Scientist: The target is a nucleoside-diphosphate sugar epimerase/dehydratase from Marinomonas.

Target sequence: MSIFRFVKYVITKTKMAHTHSSKKIIVNGVDYPSFNLASELQRSGDYDIIAFIDEEPWSNKTELLGATLHYPSDISALIYRYDVDAVITFDQTPPFFSAPLLKEINDTKASLVSLNKDDTLKKHLNAITSKLTQDSG

Starting minibinder sequence: NEEVREQARRMWRRILEVAAEERELIESGGPDSAGELRNAALLLSILIERFIRFLARQARLARRQQQ

Folding the sequences together gives this model.
């Protein structure tokens, strides 16, 4: 029993050393493009969905893909609380962020990734992977 | 009441939007459409379940108001 726990621990630790820790993301919107992208990011195993964002009261505190839906006004607090790496939004998907909210997000460490709904899923995935796996200079 | 009806309309609108997207995926027949169809069907089922639960709750509340 303890030998199996030790071996599992070593394997897990070695995997973490070869693959960087999962990136934490917030996904804005519950429409199909947002859901499809979030589902594929989660399936990759490289991303942890911290929250989805929706402005409708009936959606708040419900779950989607194992993550909780929150209001746009919660984004800054979520970024600080969970050490979020990125906020992902589509240009045409509500809720649209107000200028004060955009400033709040830009004042955090998180990247704001804005995507075009008309691009393919593959393009969306590549854009996110490129942005979040780049070494900063 | 009008707030409940408006909420029902917005929930139904989202369902129709996802259903339309699923229909487009079927008609387009793109090379990786199977995974996209699965995600569309999953989201659609989630939204429909939430809509049905919302309607059931409203019907229960309406019965309590009549007692």
């Amino acid at each position: 029993m303890s030998i199996f726990r030790f071996v599992k621990y070593v394997i897990t630790k070695t995997k973490m050393a070869h693959t960087h820790s999962s990136k934490k993301i917030i996904v804005n919107g519950v429409d199909y493009p947002s859901f499809n992208l979030a589902s594929e990011l989660q399936r990759s195993g490289d991303y942890d969905i911290i929250a989805f964002i929706d402005e409708e009261p009936w959606s708040n505190k419900t779950e989607l893909l194992g993550a909780t839906l929150h209001y746009p006004s919660d984004i800054s607090a979520l970024i600080y609380r969970y050490d979020v790496d990125a906020v992902i939004t589509f240009d045409q998907t509500p809720p649209f962020f107000s200028a004060p909210l955009l400033k709040e997000i830009n004042d955090t460490k998180a990247s704001l990734v804005s995507l075009n709904k008309d691009d393919t899923l593959k393009k969306h995935l590549n854009a996110i992977t490129s942005k979040l796996t780049q070494d900063s200079g | 009441n009008e707030e409940v009806r408006e909420q029902a309309r917005r929930m139904w609108r989202r369902i129709l939007e996802v259903a339309a997207e699923e229909r487009e995926l079927i008609e387009s027949g793109g090379p990786d459409s199977a995974g996209e169809l699965r995600n569309a069907a999953l989201l659609l089922s989630i939204l429909i379940e939430r809509f049905i639960r919302f309607l059931a709750r409203q019907a229960r509340l309406a019965r309590r108001q009549q007692q």

Colleague: Every structure and outcome here is a computed prediction, with no binding measurements behind it.

Scientist: If we mutate arginine 10 to tyrosine and glutamate 21 to aspartate in the binder's first helix, is the pair worth keeping?

Colleague: No, predicted binding declines, so the starting design remains the incumbent. Tyr10 still touches target Glu56 but loses the salt bridge, and neither it nor binder Met11 keeps contact with target Trp58. Asp21 still meets target Tyr32. Either mutation could be responsible.

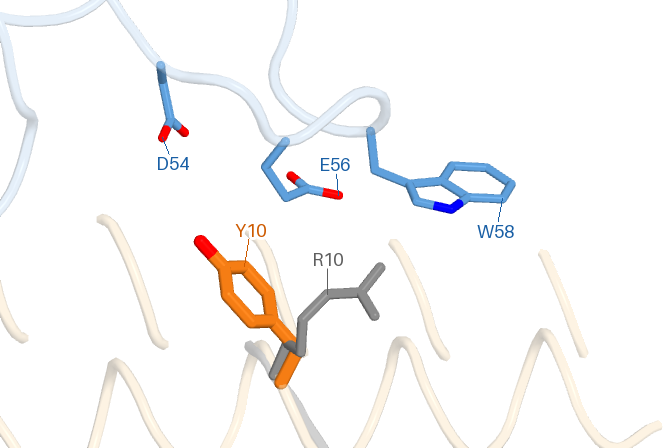
Arginine 10 to tyrosine near target Asp54, Glu56 and Trp58, with the old side chain gray, the new one orange and target residues blue. Dashes in these pictures mark polar contacts in a single prediction; the description keeps to bonds found in a majority of the models.

Scientist: With methionine 11 to glutamine, in the same helix, is binding tightened or loosened?

Colleague: Greatly tightened, by the look of the prediction, and this candidate becomes the incumbent. Both side chains rest against target Trp58, so the contacts don't explain the gain. Perhaps a polar amide suits a partly exposed spot beside that ring.

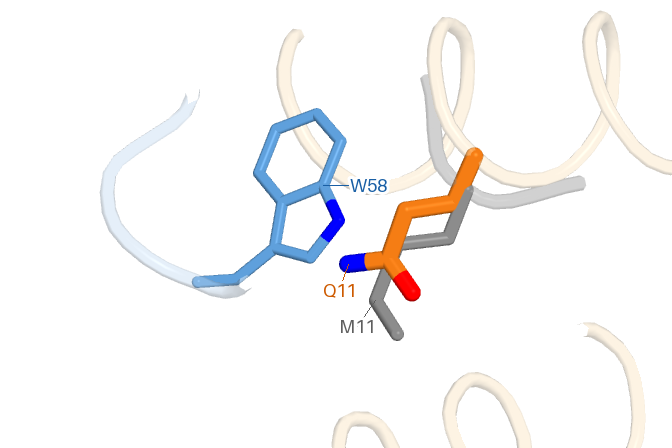
Methionine 11 to glutamine beside target Trp58.

Scientist: Is arginine 50 to histidine, in the second helix, a downgrade from that incumbent?

Colleague: No, it is essentially a lateral move in the prediction, and we keep Arg50. Histidine trades hydrogen bonds to target Thr62 and the Glu63 backbone for packing against Thr62. Binder Phe54 also reaches target Trp58, which may compensate.

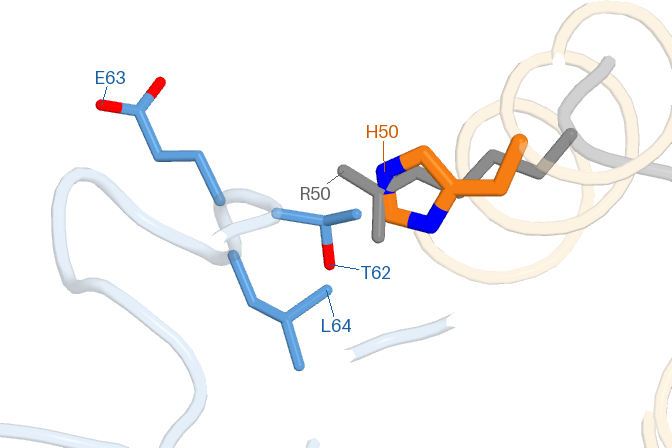
Arginine 50 to histidine near target Thr62, Glu63 and Leu64.

Scientist: Would arginine 10 to lysine with valine 18 to tyrosine be worth adopting?

Colleague: No, expected binding falls sharply. The binder can't be placed reliably, so its new contacts are unknown. In the incumbent's first helix, Arg10 pairs with target Glu56, while Val18 makes no consistent target contact. A bulky tyrosine might not fit there, but it isn't tried alone.

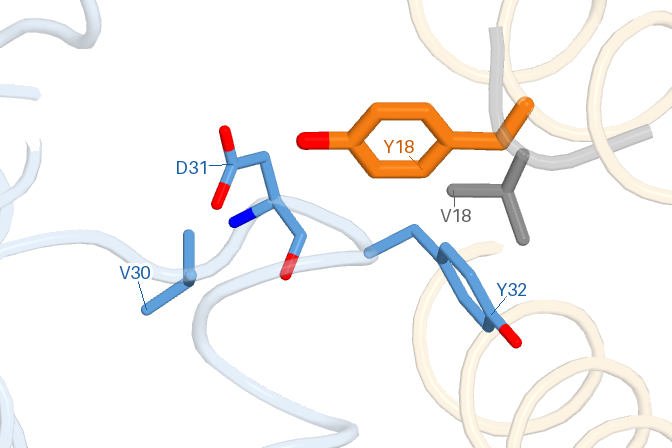
Valine 18 to tyrosine, with target Val30, Asp31 and Tyr32.

Scientist: Does glutamate 36 to valine, early in the second helix, tighten or loosen binding?

Colleague: It loosens modelled binding considerably. The backbone hydrogen bond to target Tyr32 survives, leaving the drop unexplained by contacts. Valine removes a negative charge and its branched shape is less comfortable in a helix; either might matter.

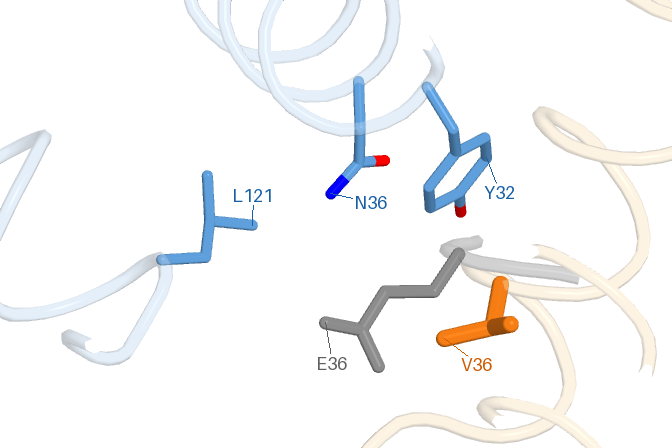
Glutamate 36 to valine near target Tyr32, Asn36 and Leu121.

Scientist: Should glutamate 36 to histidine plus alanine 40 to leucine count as a downgrade?

Colleague: Yes, a large predicted downgrade. His36 keeps the backbone hydrogen bond to target Tyr32 and adds another, while binder Leu40 and Asn39 lie against that ring. However, binder Glu21 and Leu25 lose it. The larger residue at 40 may push Tyr32 away from the first helix, though the mutations' effects are entangled.

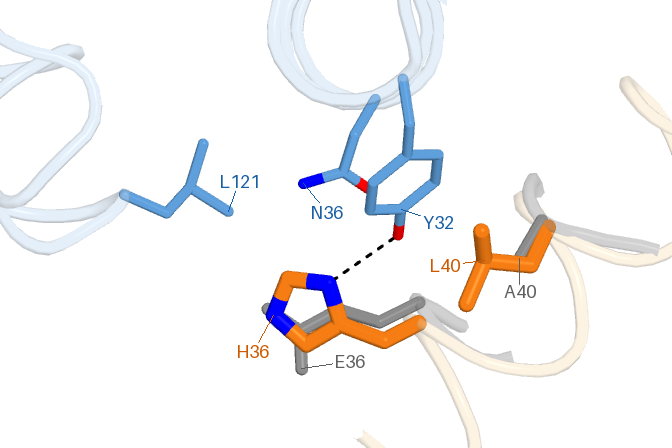
Glutamate 36 to histidine and alanine 40 to leucine, with target Tyr32, Asn36 and Leu121.

Scientist: Suppose we take arginine 10 to lysine and arginine 14 to lysine. Are they worth keeping?

Colleague: No, computed binding declines steeply. Lys10 retains the salt bridge to target Glu56 and touches Trp58. Lys14 gives up arginine's bridge to target Asp54 and its packing on Trp58, only grazing Val30 and Asp54. Binder Leu25 also leaves target Tyr32. Charge is conserved, so arginine's reach or broad, flat tip may be what is missing.

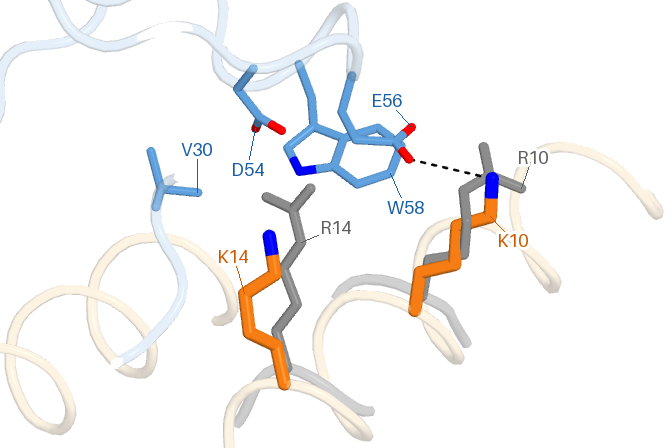
Arginines 10 and 14 to lysine, with target Val30, Asp54, Glu56 and Trp58.

Scientist: With glutamate 36 to arginine and leucine 43 to alanine, is binding tighter or looser?

Colleague: Much looser, the prediction suggests, with no dependable arrangement of the complex. This candidate reverses a charge beside target Tyr32 and trims a second-helix leucine that covers target Tyr32 and Phe35 in the incumbent. Both are plausible costs.

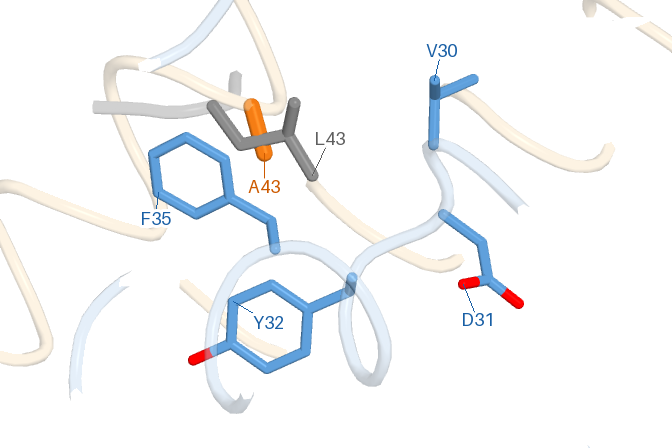
Leucine 43 to alanine, with target Val30, Asp31, Tyr32 and Phe35.

Scientist: Is glutamate 21 to phenylalanine a step down from the incumbent?

Colleague: No, it is modelled as a sideways step and isn't carried forward. Phe21 keeps the contact with target Tyr32 and extends to Pro33. This position seems tolerant, and covering more surface brings no evident benefit.

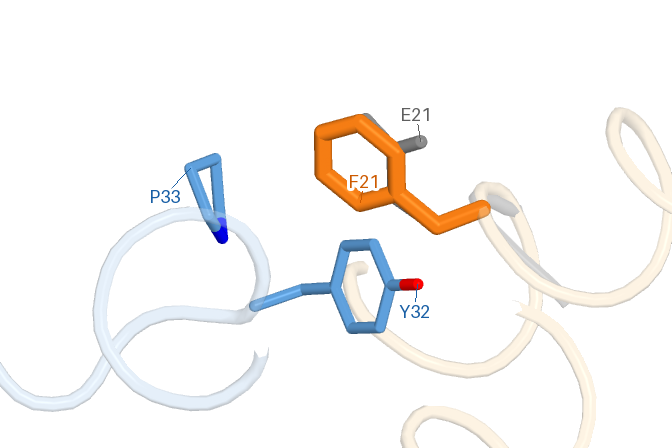
Glutamate 21 to phenylalanine beside target Tyr32 and Pro33.

Scientist: Would glutamate 36 to aspartate be worth keeping?

Colleague: Not especially; predicted binding barely changes, so Glu36 stays. Aspartate preserves the backbone hydrogen bond to target Tyr32 and adds a hydrogen bond to target Asn36. Set beside valine, this suggests that an acidic side chain of either length suits the position.

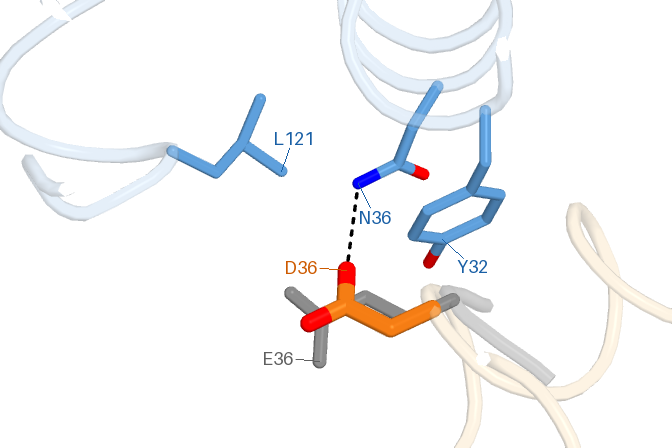
Glutamate 36 to aspartate near target Tyr32, Asn36 and Leu121.

Scientist: Does asparagine 39 to phenylalanine, in the second helix, strengthen or weaken binding?

Colleague: It is expected to weaken it greatly, and the binder's placement becomes uncertain. The incumbent's Asn39 nestles against target Phe35 and Asn36 and hydrogen bonds to target Asn36, Ser39 and Glu40. A phenyl ring can't supply those bonds and is probably too large.

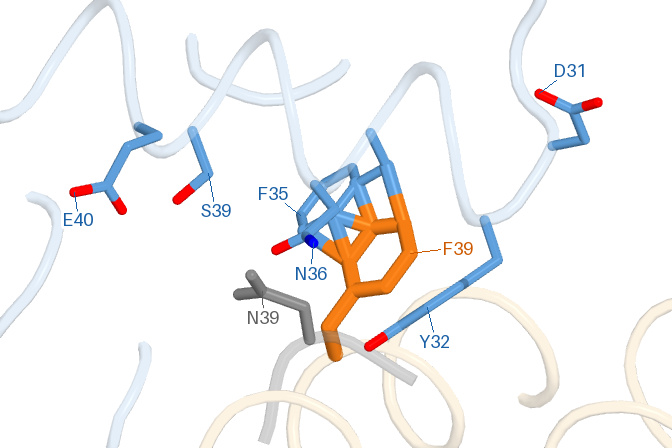
Asparagine 39 to phenylalanine, with target residues including Phe35, Asn36, Ser39 and Glu40.

Scientist: Should we consider glutamine 11 to glutamate with alanine 40 to leucine a downgrade?

Colleague: Yes, a severe one in the prediction. The binder shifts, and Glu11 loses glutamine's contact with target Trp58, which binder Arg50 now touches. Leu40 reaches target Phe35 as well as Tyr32, but Tyr32 loses binder Leu25 and the backbone hydrogen bond from binder Glu36. The new charge, the added bulk or both could drive the shift.

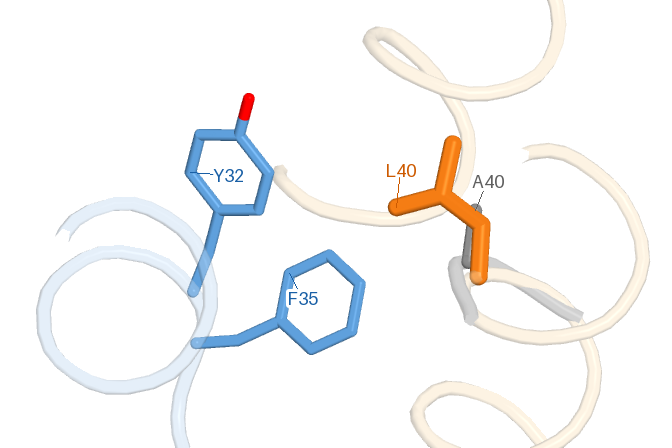
Alanine 40 to leucine near target Tyr32 and Phe35, with the old binder laid onto the new pose.

Scientist: What about glutamine 11 to phenylalanine and glutamate 36 to serine? Would we keep those?

Colleague: No, modelled binding declines. Phe11 stays against target Trp58, but binder Gln7 loses it. Ser36 keeps the backbone hydrogen bond to target Tyr32 and adds another, while binder Leu43 trades target Tyr32 for Asp31. Binder Arg14 and Glu21 also gain hydrogen bonds to the target's backbone. The extra bonds apparently don't cover the losses, and neither mutation can be singled out.

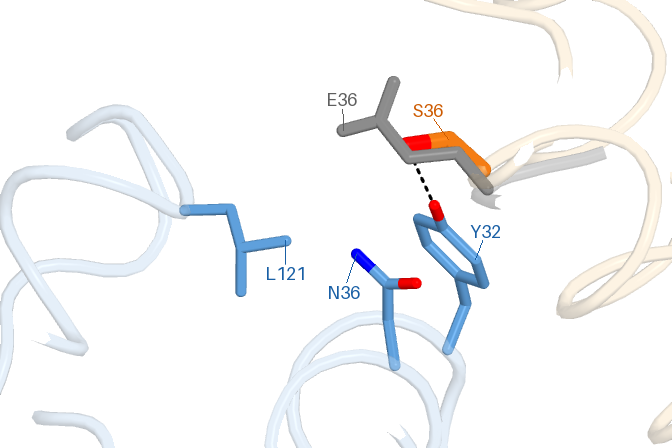
Glutamate 36 to serine near target Tyr32, Asn36 and Leu121.

Scientist: With asparagine 39 to tyrosine and leucine 43 to phenylalanine, is binding tightened or loosened?

Colleague: Greatly loosened, going by the prediction, which yields no trustworthy binding position. Both original residues sit against target Phe35, a helical turn apart. Larger rings there may crowd the surface and disrupt the hydrogen bonding that binder Asn39 provides.

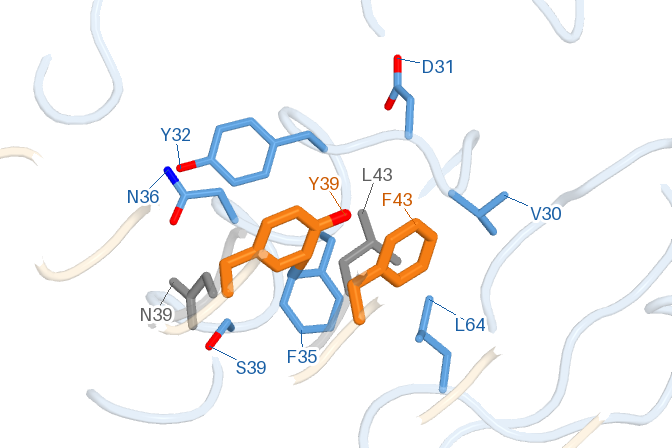
Asparagine 39 to tyrosine and leucine 43 to phenylalanine, with target residues including Tyr32, Phe35, Asn36 and Leu64.

Scientist: Does arginine 10 to leucine amount to a downgrade?

Colleague: No, predicted binding is about level, and the incumbent stands. Leucine forfeits the salt bridge and only brushes target Glu56, so that bridge looks dispensable. This points toward position 14 as the likelier trouble in the double lysine candidate, without proving it.

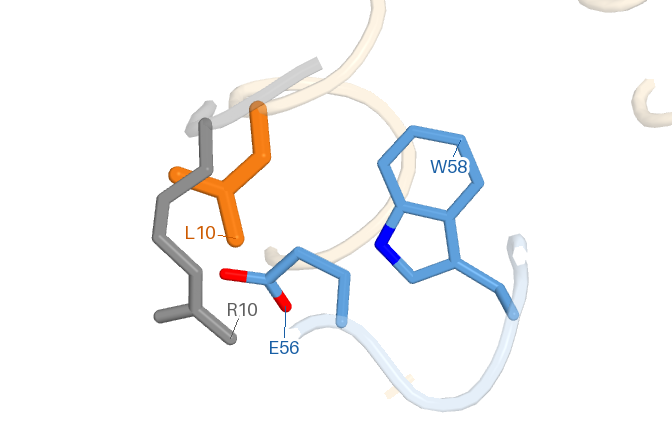
Arginine 10 to leucine near target Glu56 and Trp58.

Scientist: Is alanine 40 to methionine worth adopting?

Colleague: No, computed binding drops heavily. Both residues touch target Tyr32, so the contacts alone give no reason. Since both Leu40 candidates also fare poorly, I infer that this spot needs a small side chain to let the helix approach the ring.

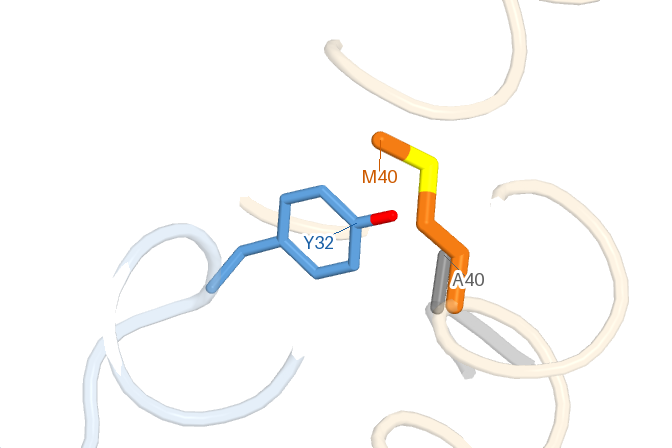
Alanine 40 to methionine beside target Tyr32.

Scientist: Do glutamate 21 to proline and isoleucine 46 to leucine tighten or loosen binding?

Colleague: They are predicted to loosen it a great deal, leaving the binder's position unresolved. In the incumbent, Glu21 meets target Tyr32 and Ile46 meets target Leu64. Proline may kink the first helix, though the altered shape at 46 could contribute too.

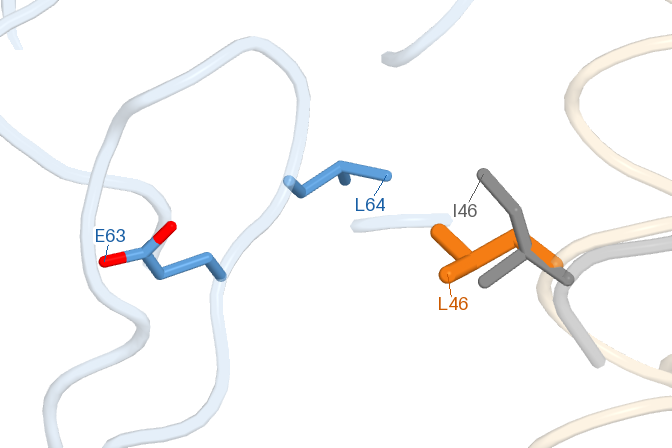
Isoleucine 46 to leucine, with target Glu63 and Leu64.

Scientist: Should glutamate 21 to lysine with leucine 42 to aspartate be considered a downgrade?

Colleague: No, it is a predicted upgrade and becomes the incumbent. Lys21 and Asp42 keep their predecessors' contacts with target Tyr32 and Phe35, respectively. Binder Glu36 gains target Leu121 and binder Phe54 gains target Trp58, while binder Leu25 loses Tyr32 and binder Asn39 loses its hydrogen bond to target Ser39. These exchanges don't clearly explain the gain, and the credit belongs to the pair.

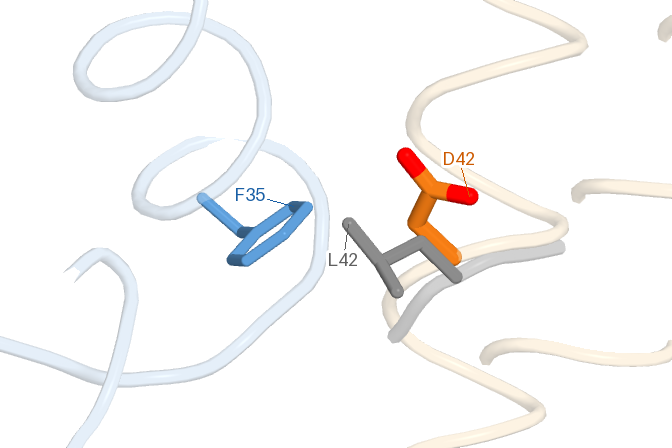
Leucine 42 to aspartate beside target Phe35.

Scientist: Which design is best overall?

Colleague: That one, combining methionine 11 to glutamine, glutamate 21 to lysine and leucine 42 to aspartate. It is predicted to bind far better than the start, with a confidently modelled interface.

Final sequence: NEEVREQARRQWRRILEVAAKERELIESGGPDSAGELRNAADLLSILIERFIRFLARQARLARRQQQ

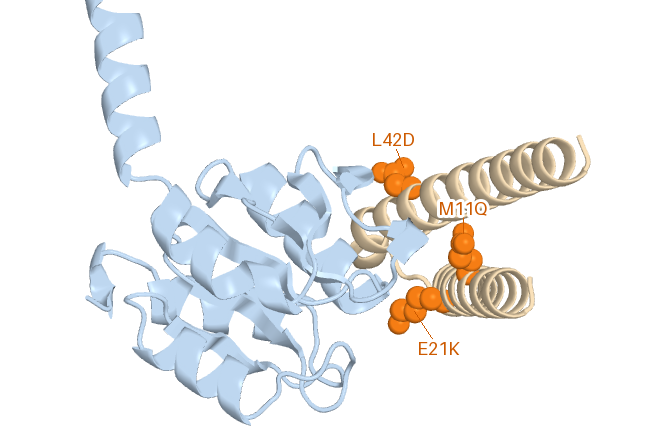
The whole final complex, with the target pale blue, the binder pale orange and side chains that differ from the start as orange spheres.

Scientist: So what does this target want from a binder?

Colleague: The predictions favor a second helix fitted closely against target Tyr32, Phe35 and Asn36. On the binder, that means an acidic residue at 36, a hydrogen-bonding asparagine at 39 and a small alanine at 40. Binder Leu43 and Ile46 supply hydrophobic packing, though neither is varied alone. In the first helix, they favor glutamine at 11 beside target Trp58 and probably arginine at 14 facing target Asp54. Binder Lys21 and Asp42 are favored together, and positions 10, 21 and 50 allow some variation.

They argue against bulk at binder positions 39 and 40, valine at 36 and, less certainly, proline within the first helix. Added contacts alone are no reason to expect tighter binding.